# Side-chain substitutions in a minibinder for the lyase CpcT

The target was the phycocyanobilin lyase CpcT from Picosynechococcus sp.

Target sequence: MSHSTDAHTLARWMAGEFSNEAQALANPPLWAHIKVCMRPLPNQFFDGYGLYLEQAYSSDTSAPYRLRLFHIKPVDDHMELVHYKPKDDAKTKYMGAARNPAMMQHFDMADLDPMPGCDMIVTWSGTSFKGTVQAGKGCRVVRYNKESYLDNSFEITDNALISIDRGRDPVTNEILWGSLAGAFEFEKINNFSGEVQPH

Starting binder sequence: KIKYKKENYLNIIKGIKNMLKNNPFSEEDKEFAEKLKEYLEKVVNADPKEKLKLLLDKKYKEISKKFLKEFTLYP

Modelled complex:
């Protein structure tokens, strides 16, 4: 109710380093031990709040397998998390910046591809923000020579992030790949919320 | 410490079965996924001492790590 369009709080809760170490150690071999590191983008990079994300195996944080930029847009009674990724030929300019934020001074909109159909709808639950990929099955990913649509979701609080990555068959809706044992359960192990400037 | 929850293992076994049914995997990828599924089935069916032995087995840790990297994480 009080946070349904509160982009500042969402950005502050997203700004951190997250790890599922407890889950991975308690449940071998069901979840990989991974880290997600998110930092606020320079204040004027987007119109409003933005974050840069790197996701990596905990053993190799210098080589993240996922790089994303998010623009948080309040819309009516919810928010949209608009997704971008660096173009393939720009990745080396971006890689590592979540752990060395001075590098972000060189980020440029011209480096980015929008990810159409992949934006997330973010709602306030009364205690958390919940995000799901926008309707329409428009976020398409080819893996194993088969097209899927992305059915990702997350829930975030001040100190925790729960996420599900899932690909589904566009015709049958059967799960083709993703978080097979259940959601990743991250804890915030370093807090970067103080880096988020008000807009 | 390891906290065995049967439901988690059954979920991933079911997930592997669905992936095998619904994806045009190479024979190598199919064999790999079947091997992991068989290991997890052994874990589910083992008595408590054997479960712990299986879960700490380095061979299966390596197989599982490759599977999670190649088949479950989204770049």
């Amino acid at each position: 109710m009080s946070h349904s369009t509160d982009a500042h709080t969402l950005a502050r809760w997203m700004a951190g380093e997250f790890s599922n170490e407890a889950q991975a150690l308690a449940n071998p071999p069901l979840w990989a031990h991974i880290k997600v590191c998110m930092r606020p983008l320079p204040n004027q990079f987007f119109d409003g709040y933005g974050l840069y994300l790197e996701q990596a195996y905990s053993s190799d944080t210098s080589a993240p397998y996922r790089l994303r930029l998010f623009h948080i847009k309040p819309v009516d009674d919810h928010m949209e998390l608009v997704h971008y990724k660096p173009k393939d030929d720009a990745k080396t300019k971006y890689m590592g910046a979540a752990r060395n934020p001075a590098m972000m001074q060189h980020f440029d909109m011209a480096d980015l591809d929008p990810m159409p159909g992949c934006d997330m709808i973010v709602t306030w639950s009364g205690t958390s923000f919940k995000g799901t990929v926008q309707a329409g099955k428009g976020c398409r990913v080819v893996r194993y020579n088969k097209e899927s649509y992305l059915d990702n979701s997350f829930e975030i609080t001040d100190n925790a992030l729960i996420s599900i990555d899932r690909g589904r068959d566009p015709v049958t809706n059967e799960i083709l790949w993703g978080s097979l044992a259940g959601a990743f359960e991250f804890e915030k192990i370093n807090n970067f919320s103080g880096e988020v400037q008000p807009h | 410490k390891i906290k065995y929850k049967k439901e988690n293992y059954l979920n991933i076994i079911k997930g592997i079965k669905n992936m095998l049914k619904n994806n045009p995997f190479s024979e190598e990828d199919k064999e790999f996924a079947e091997k992991l599924k068989e290991y997890l089935e052994k874990v589910v069916n083992a008595d408590p001492k054997e479960k712990l032995k299986l879960l700490l087995d380095k061979k299966y840790k390596e197989i599982s790590k490759k599977f999670l990297k190649e088949f479950t994480l989204y770049p």

Every structure and outcome here reflects a model's prediction of the interface, not a laboratory measurement.

## 1. Positions 12, 19 and 75

The first round changed the binder's isoleucine 12 to alanine, methionine 19 to isoleucine and proline 75 to glutamine. The variant ranked above the starting design for predicted binding and became the best design so far.

Ile12 had rested against the target's Leu30 and Leu180, which the smaller alanine only grazed. Position 19 exchanged the target's Leu180 for Trp177. At the binder's C-terminus, Gln75 kept a backbone hydrogen bond to the target's Arg68 and added contact with Tyr65. The new aromatic neighbours may have helped, but no single substitution could be credited.

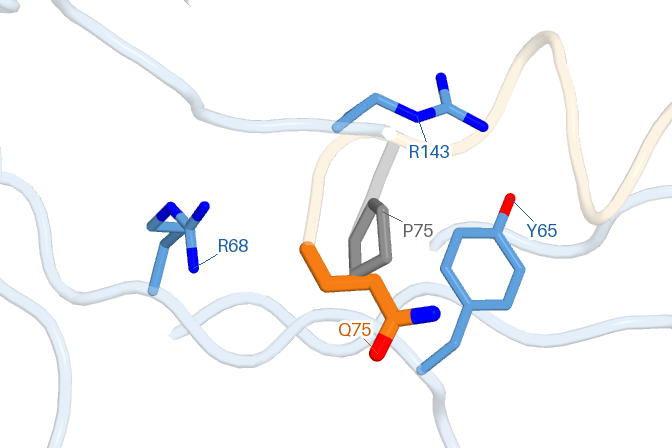
Proline 75 to glutamine, with the old side chain in gray, the new one in orange and the target's Tyr65, Arg68 and Arg143 in blue. Each close-up shows one of several predicted models, with close polar atoms joined by dashes; the text goes by what most predictions agree on, which may be fewer bonds.

## 2. Positions 18, 25 and 32

Changing asparagine 18 to serine, phenylalanine 25 to leucine and phenylalanine 32 to leucine improved predicted affinity, and all three were carried forward.

Ser18 brushed the target's Ile175, whereas asparagine had had no stable partner. Leu25 lay against the target's Tyr144, as phenylalanine had, and neither residue at position 32 engaged the target steadily. The binder's Ile19 lost contact with the target's Trp177. These contacts did not explain the gain.

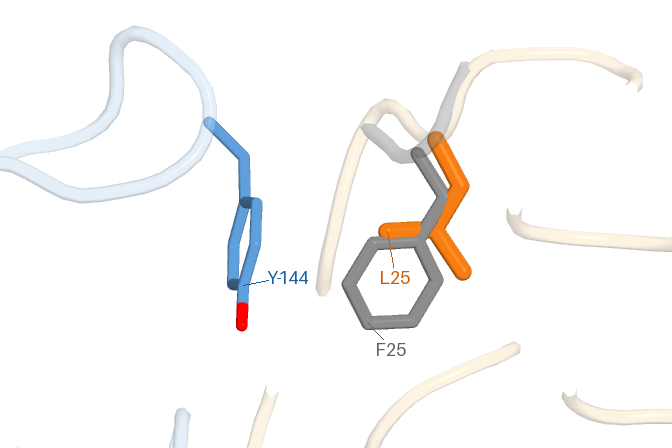
Phenylalanine 25 to leucine, beside the target's Tyr144.

## 3. Positions 8, 42 and 74

This round tried asparagine 8 to proline, lysine 42 to arginine and tyrosine 74 to proline; modelled binding held about steady, and none was kept.

Pro8 stayed against the target's Trp31 but lost asparagine's hydrogen bond to Asn27. Position 42 made no lasting contact either way. Pro74 still met the target's Arg66, Asp165 and Trp177, but gave up Leu150 and the hydrogen bonds to Arg68 and Asp165. Gains elsewhere, including a salt bridge from the binder's Lys21 to the target's Glu174, may have offset these losses.

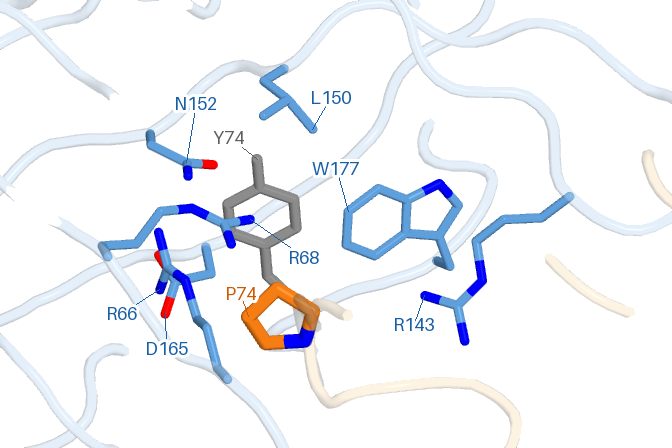
Tyrosine 74 to proline, among the target's Arg66, Arg68, Leu150, Asp165 and Trp177.

## 4. Positions 1, 39 and 49

With lysine 1 to methionine, tyrosine 39 to phenylalanine and lysine 49 to glutamate, the variant was predicted to bind about as well as the best design so far, and was set aside.

Either residue at position 1 only skimmed the target's Leu25 and Ala26, and position 49 had no steady partner. Phe39 met the target's Pro29 just as tyrosine had, suggesting that this contact relied on the ring more than the hydroxyl.

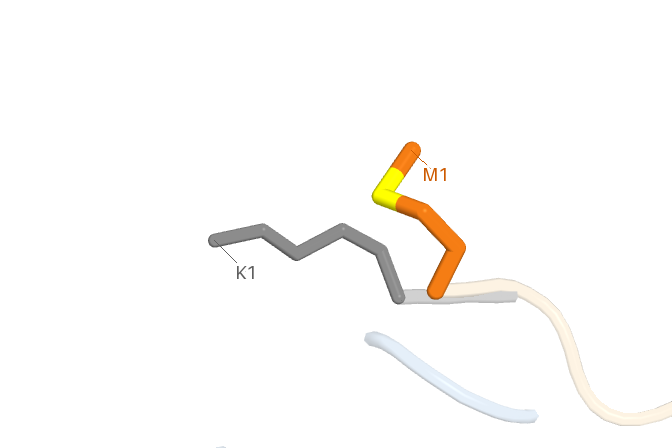
Lysine 1 to methionine, with no target residue near enough to be drawn.

## 5. Position 61

Substituting lysine 61 to methionine had no appreciable effect on predicted binding, so lysine stayed.

Lysine had scarcely reached the target's Pro29, whereas methionine settled against Pro28 and Pro29. The binder's Leu73 also gained the target's Ile34. A nonpolar chain is chemically suited to proline rings, yet the added contact brought no evident benefit.

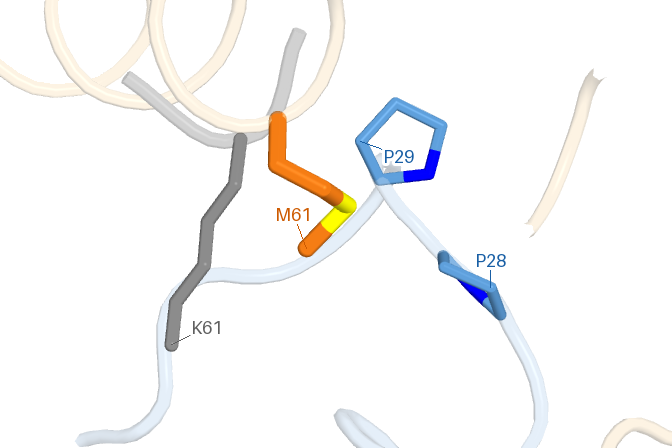
Lysine 61 to methionine, beside the target's Pro28 and Pro29.

## 6. Position 1

On its own, lysine 1 to methionine ranked about level with the best design so far for predicted binding and was not adopted.

Both residues made only glancing contact with the target's Leu25 and Ala26. The binder's N-terminus was probably too peripheral for its side-chain charge to matter.

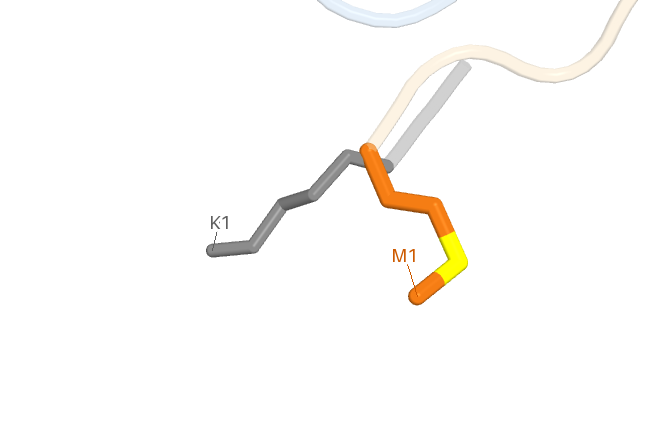
Lysine 1 to methionine as a lone substitution, with no target residue close enough to show.

## 7. Positions 8, 57 and 63

Changing asparagine 8 to proline, aspartate 57 to asparagine and isoleucine 63 to methionine left predicted affinity essentially as it was, and none was retained.

Pro8 again kept the target's Trp31 and lost the hydrogen bond to Asn27. Positions 57 and 63 had no stable target contact before or after. The binder's Asn11 gained a hydrogen bond to the target backbone at Ala181, while its Ser64 lost one at Pro29, perhaps an even exchange.

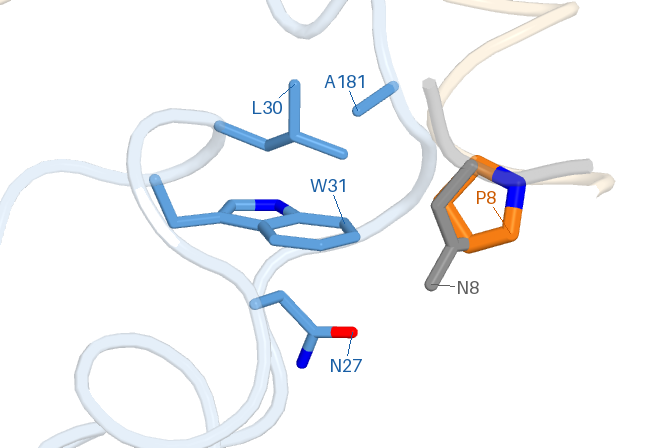
Asparagine 8 to proline, near the target's Asn27, Leu30, Trp31 and Ala181.

## 8. Position 25

This round returned leucine 25 to phenylalanine; computed binding stayed about the same, and leucine remained.

Leucine had leaned on the target's Tyr144, but phenylalanine found no steady partner, while the binder's Ile19 regained the target's Trp177. This neutral reversal suggested that the gain in round 2 had not depended on Leu25.

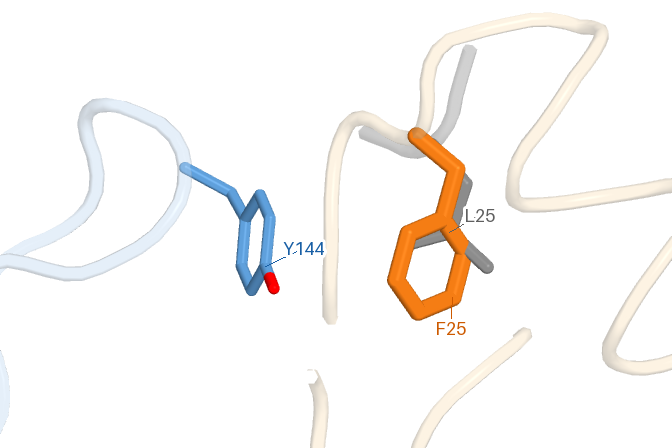
Leucine 25 to phenylalanine, near the target's Tyr144.

## 9. Position 8

Compared with the best design so far, the asparagine 8 to tyrosine variant was predicted to be a slightly stronger binder, and it took over that place.

Asparagine had hydrogen-bonded to the target's Asn27 and touched Trp31. Tyrosine dropped the bond and spread across Asn27, Leu30 and Trp31, a partly nonpolar patch that plausibly suited a broad ring. Losses nearby may have limited the benefit, since the binder's Tyr9 shifted from the target's Pro28 to Pro29 and gave up its hydrogen bond to the Pro28 backbone.

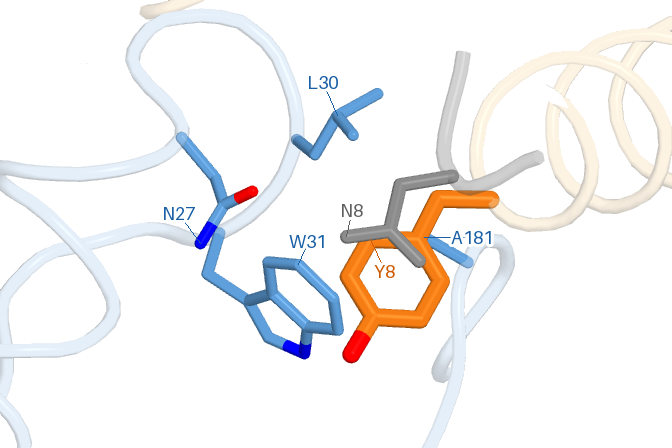
Asparagine 8 to tyrosine, with the target's Asn27, Leu30, Trp31 and Ala181.

## 10. Position 36

Substituting leucine 36 to glutamine improved predicted binding, and the change was carried forward.

Leucine, in the binder's second helix, had made no consistent contact with the target. Glutamine formed a hydrogen bond to the backbone of the target's Pro29. Its side-chain amide can donate to a carbonyl oxygen, as leucine's hydrocarbon cannot, which probably contributed to the gain. Among other shifts, the binder's Ile19 picked up the target's Leu176 and Leu180, while the binder's Ala12 and Ile16 lost touch with Leu180.

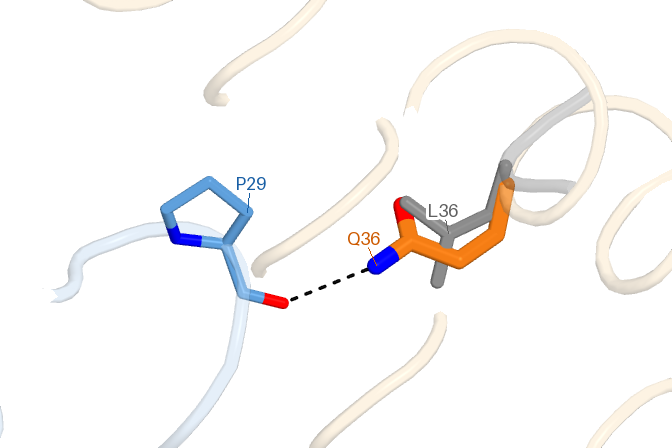
Leucine 36 to glutamine, beside the target's Pro29.

## 11. Position 11

The asparagine 11 to valine variant ranked about equally with the best design so far for modelled binding, so asparagine was kept.

Asn11 had sat against the target's Ala181, whereas valine only brushed Leu180. The binder's Ile19 also lost the target's Leu176 and Trp177. The interface apparently tolerated these losses, for reasons the contacts left unclear.

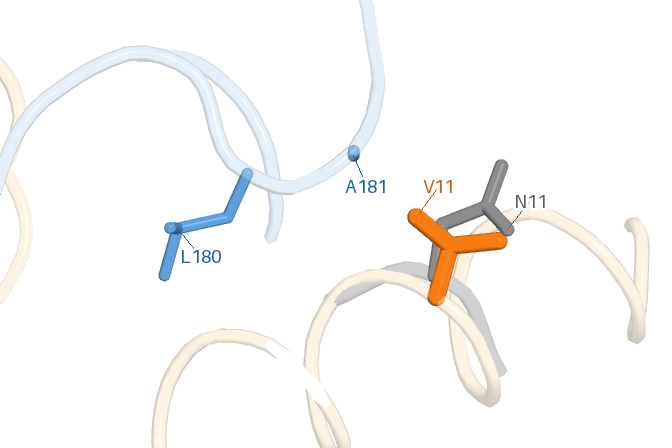
Asparagine 11 to valine, near the target's Leu180 and Ala181.

## 12. Positions 2, 15 and 18

Together, isoleucine 2 to methionine, glycine 15 to phenylalanine and serine 18 to glutamate weakened predicted affinity, and all were discarded.

Position 2 moved from the target's Pro28 to Gln23 and Ala26, and the binder's Lys3 lost its backbone pairing with Ala26. Gly15 had only grazed the target's Leu180, but phenylalanine pressed against Ile175, Trp177, Gly178 and Leu180. Glu18 lost serine's hydrogen bond to the target backbone at Ile175. The broken bonds or crowding by the new ring could have been responsible, but their effects could not be separated.

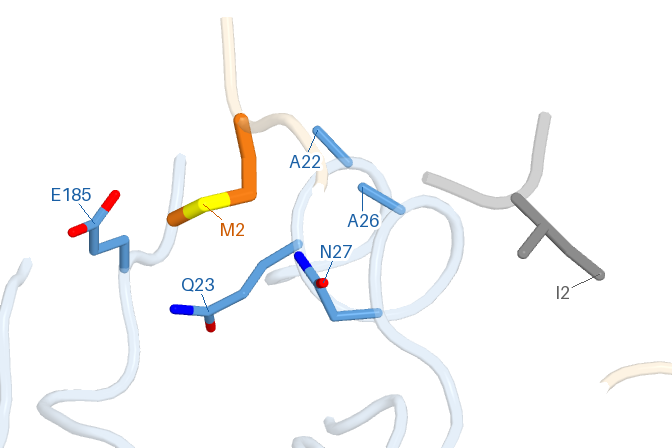
Isoleucine 2 to methionine, with the old binder laid onto the new pose near the target's Gln23, Ala26 and Asn27.

## 13. Position 71

This round tried phenylalanine 71 to valine; modelled binding dropped slightly, and phenylalanine stayed.

Both residues formed a backbone-to-backbone hydrogen bond with the target's Gly178, but valine touched Trp177 in place of Tyr144. The binder's Glu70 lost its backbone hydrogen bond to the target's Tyr144, and the binder's Thr72 parted from the target's Gly178 and Leu180. The aromatic contact may have helped seat this whole segment.

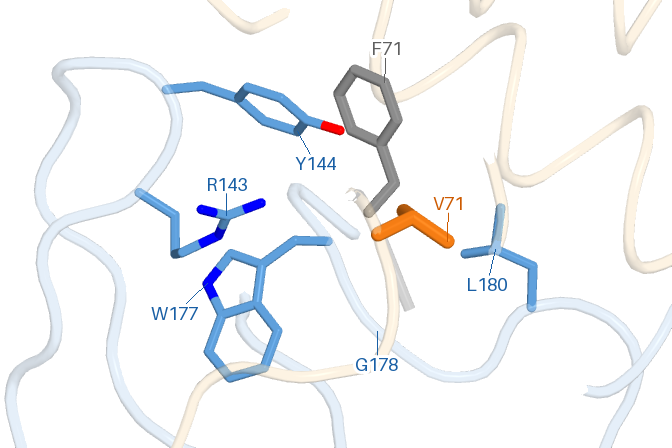
Phenylalanine 71 to valine, among the target's Tyr144, Trp177, Gly178 and Leu180.

## 14. Positions 39, 69 and 72

With tyrosine 39 to glutamate, lysine 69 to glutamate and threonine 72 to phenylalanine, the variant was predicted to be a far weaker binder than the best design so far, and was dropped.

Glu39 lost tyrosine's contact with the target's Pro29. Glu69 stayed against the target's Tyr57 and added a backbone hydrogen bond to it. Thr72 had fitted against the target's Gly178 and Leu180, whereas phenylalanine left Leu180 and spanned Trp31, Ala32, Gly178, Ser179 and Phe184. Excess bulk at position 72, the missing ring at 39 and the added negative charge were all possible causes, none tested alone.

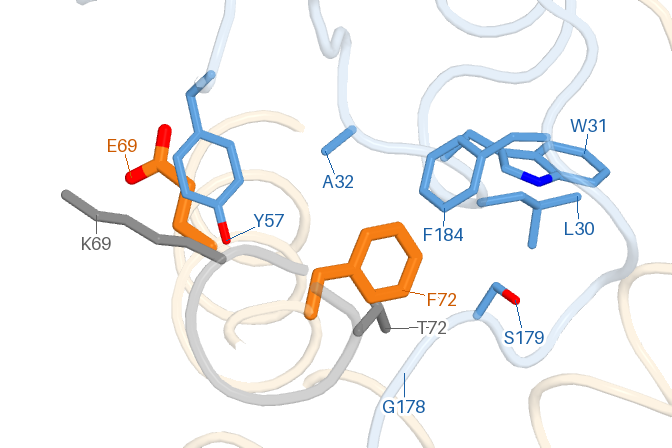
Threonine 72 to phenylalanine and lysine 69 to glutamate, with the target's Trp31, Ala32, Tyr57, Gly178, Ser179 and Phe184.

## 15. Position 64

Substituting serine 64 to leucine slightly weakened predicted binding, so serine was retained.

Serine had adjoined the target's Pro29, and leucine reached Pro28 as well. The binder's Leu40 shifted from the target's Leu30 to Pro29, and the binder's Thr72 lost the target's Gly178. The larger side chain may have disturbed an already close fit.

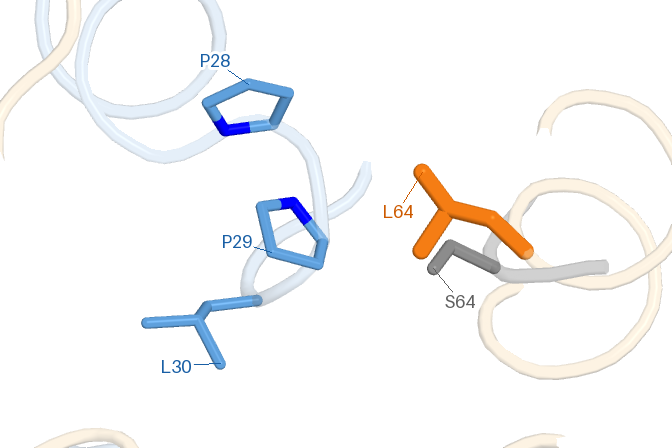
Serine 64 to leucine, beside the target's Pro28, Pro29 and Leu30.

## What the target wants from a binder

The best design overall was that of round 10, which ranked far above the start for predicted binding. It differed from the start in carrying Tyr8, Ala12, Ser18, Ile19, Leu25, Leu32, Gln36 and Gln75, and its interface was predicted with confidence.

Final binder sequence: KIKYKKEYYLNAIKGIKSILKNNPLSEEDKELAEKQKEYLEKVVNADPKEKLKLLLDKKYKEISKKFLKEFTLYQ

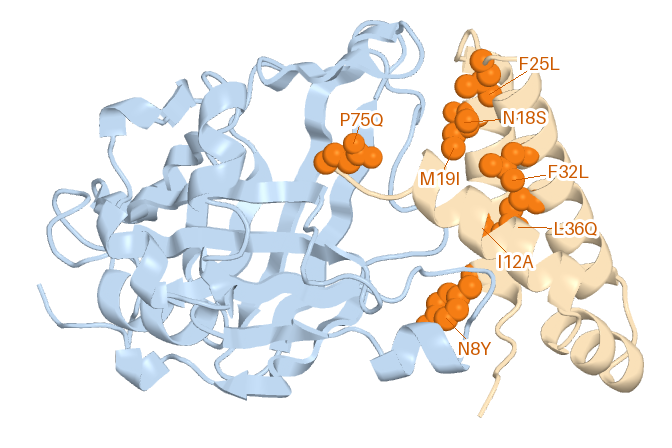
The whole final complex, with the target in pale blue, the binder in pale orange and the side chains that differ from the start as orange spheres.

Around the target's loop from Asn27 to Ala32, the predictions favored nonpolar cover with a well-placed hydrogen-bond donor. The binder's Gln36 and, more modestly, Tyr8 were each supported by a single substitution. Its Ile2, Tyr9, Tyr39, Leu40 and Leu68 supplied further cover, and a small serine at position 64 was slightly preferred to leucine.

Along the target's loop from Glu174 to Ala181, the favored design combined a hydrophobic Ile19 with short polar side chains, Ser18 and Asn23, that bonded to the target backbone. At the binder's C-terminal end, it placed an aromatic Phe71 against the target's Tyr144, a compact Thr72 beside Gly178, a nonpolar Leu73 among Ile34, Tyr57, Tyr65 and Phe184, and hydrogen bonds from Tyr74 and Gln75 to Arg68. Of these binder residues, only Phe71 was tested alone, and Tyr74 was replaced without net cost in one combination.

The predictions argued against shrinking binder position 71 to valine or enlarging 64 to leucine, and against the combinations that joined phenylalanine at 15 or 72 with new glutamates. They were indifferent to the substitutions tried at positions 1, 11 and 61. Overall, they appeared to favor side chains matched to the local space and backbone, since added contact alone did not reliably improve predicted binding.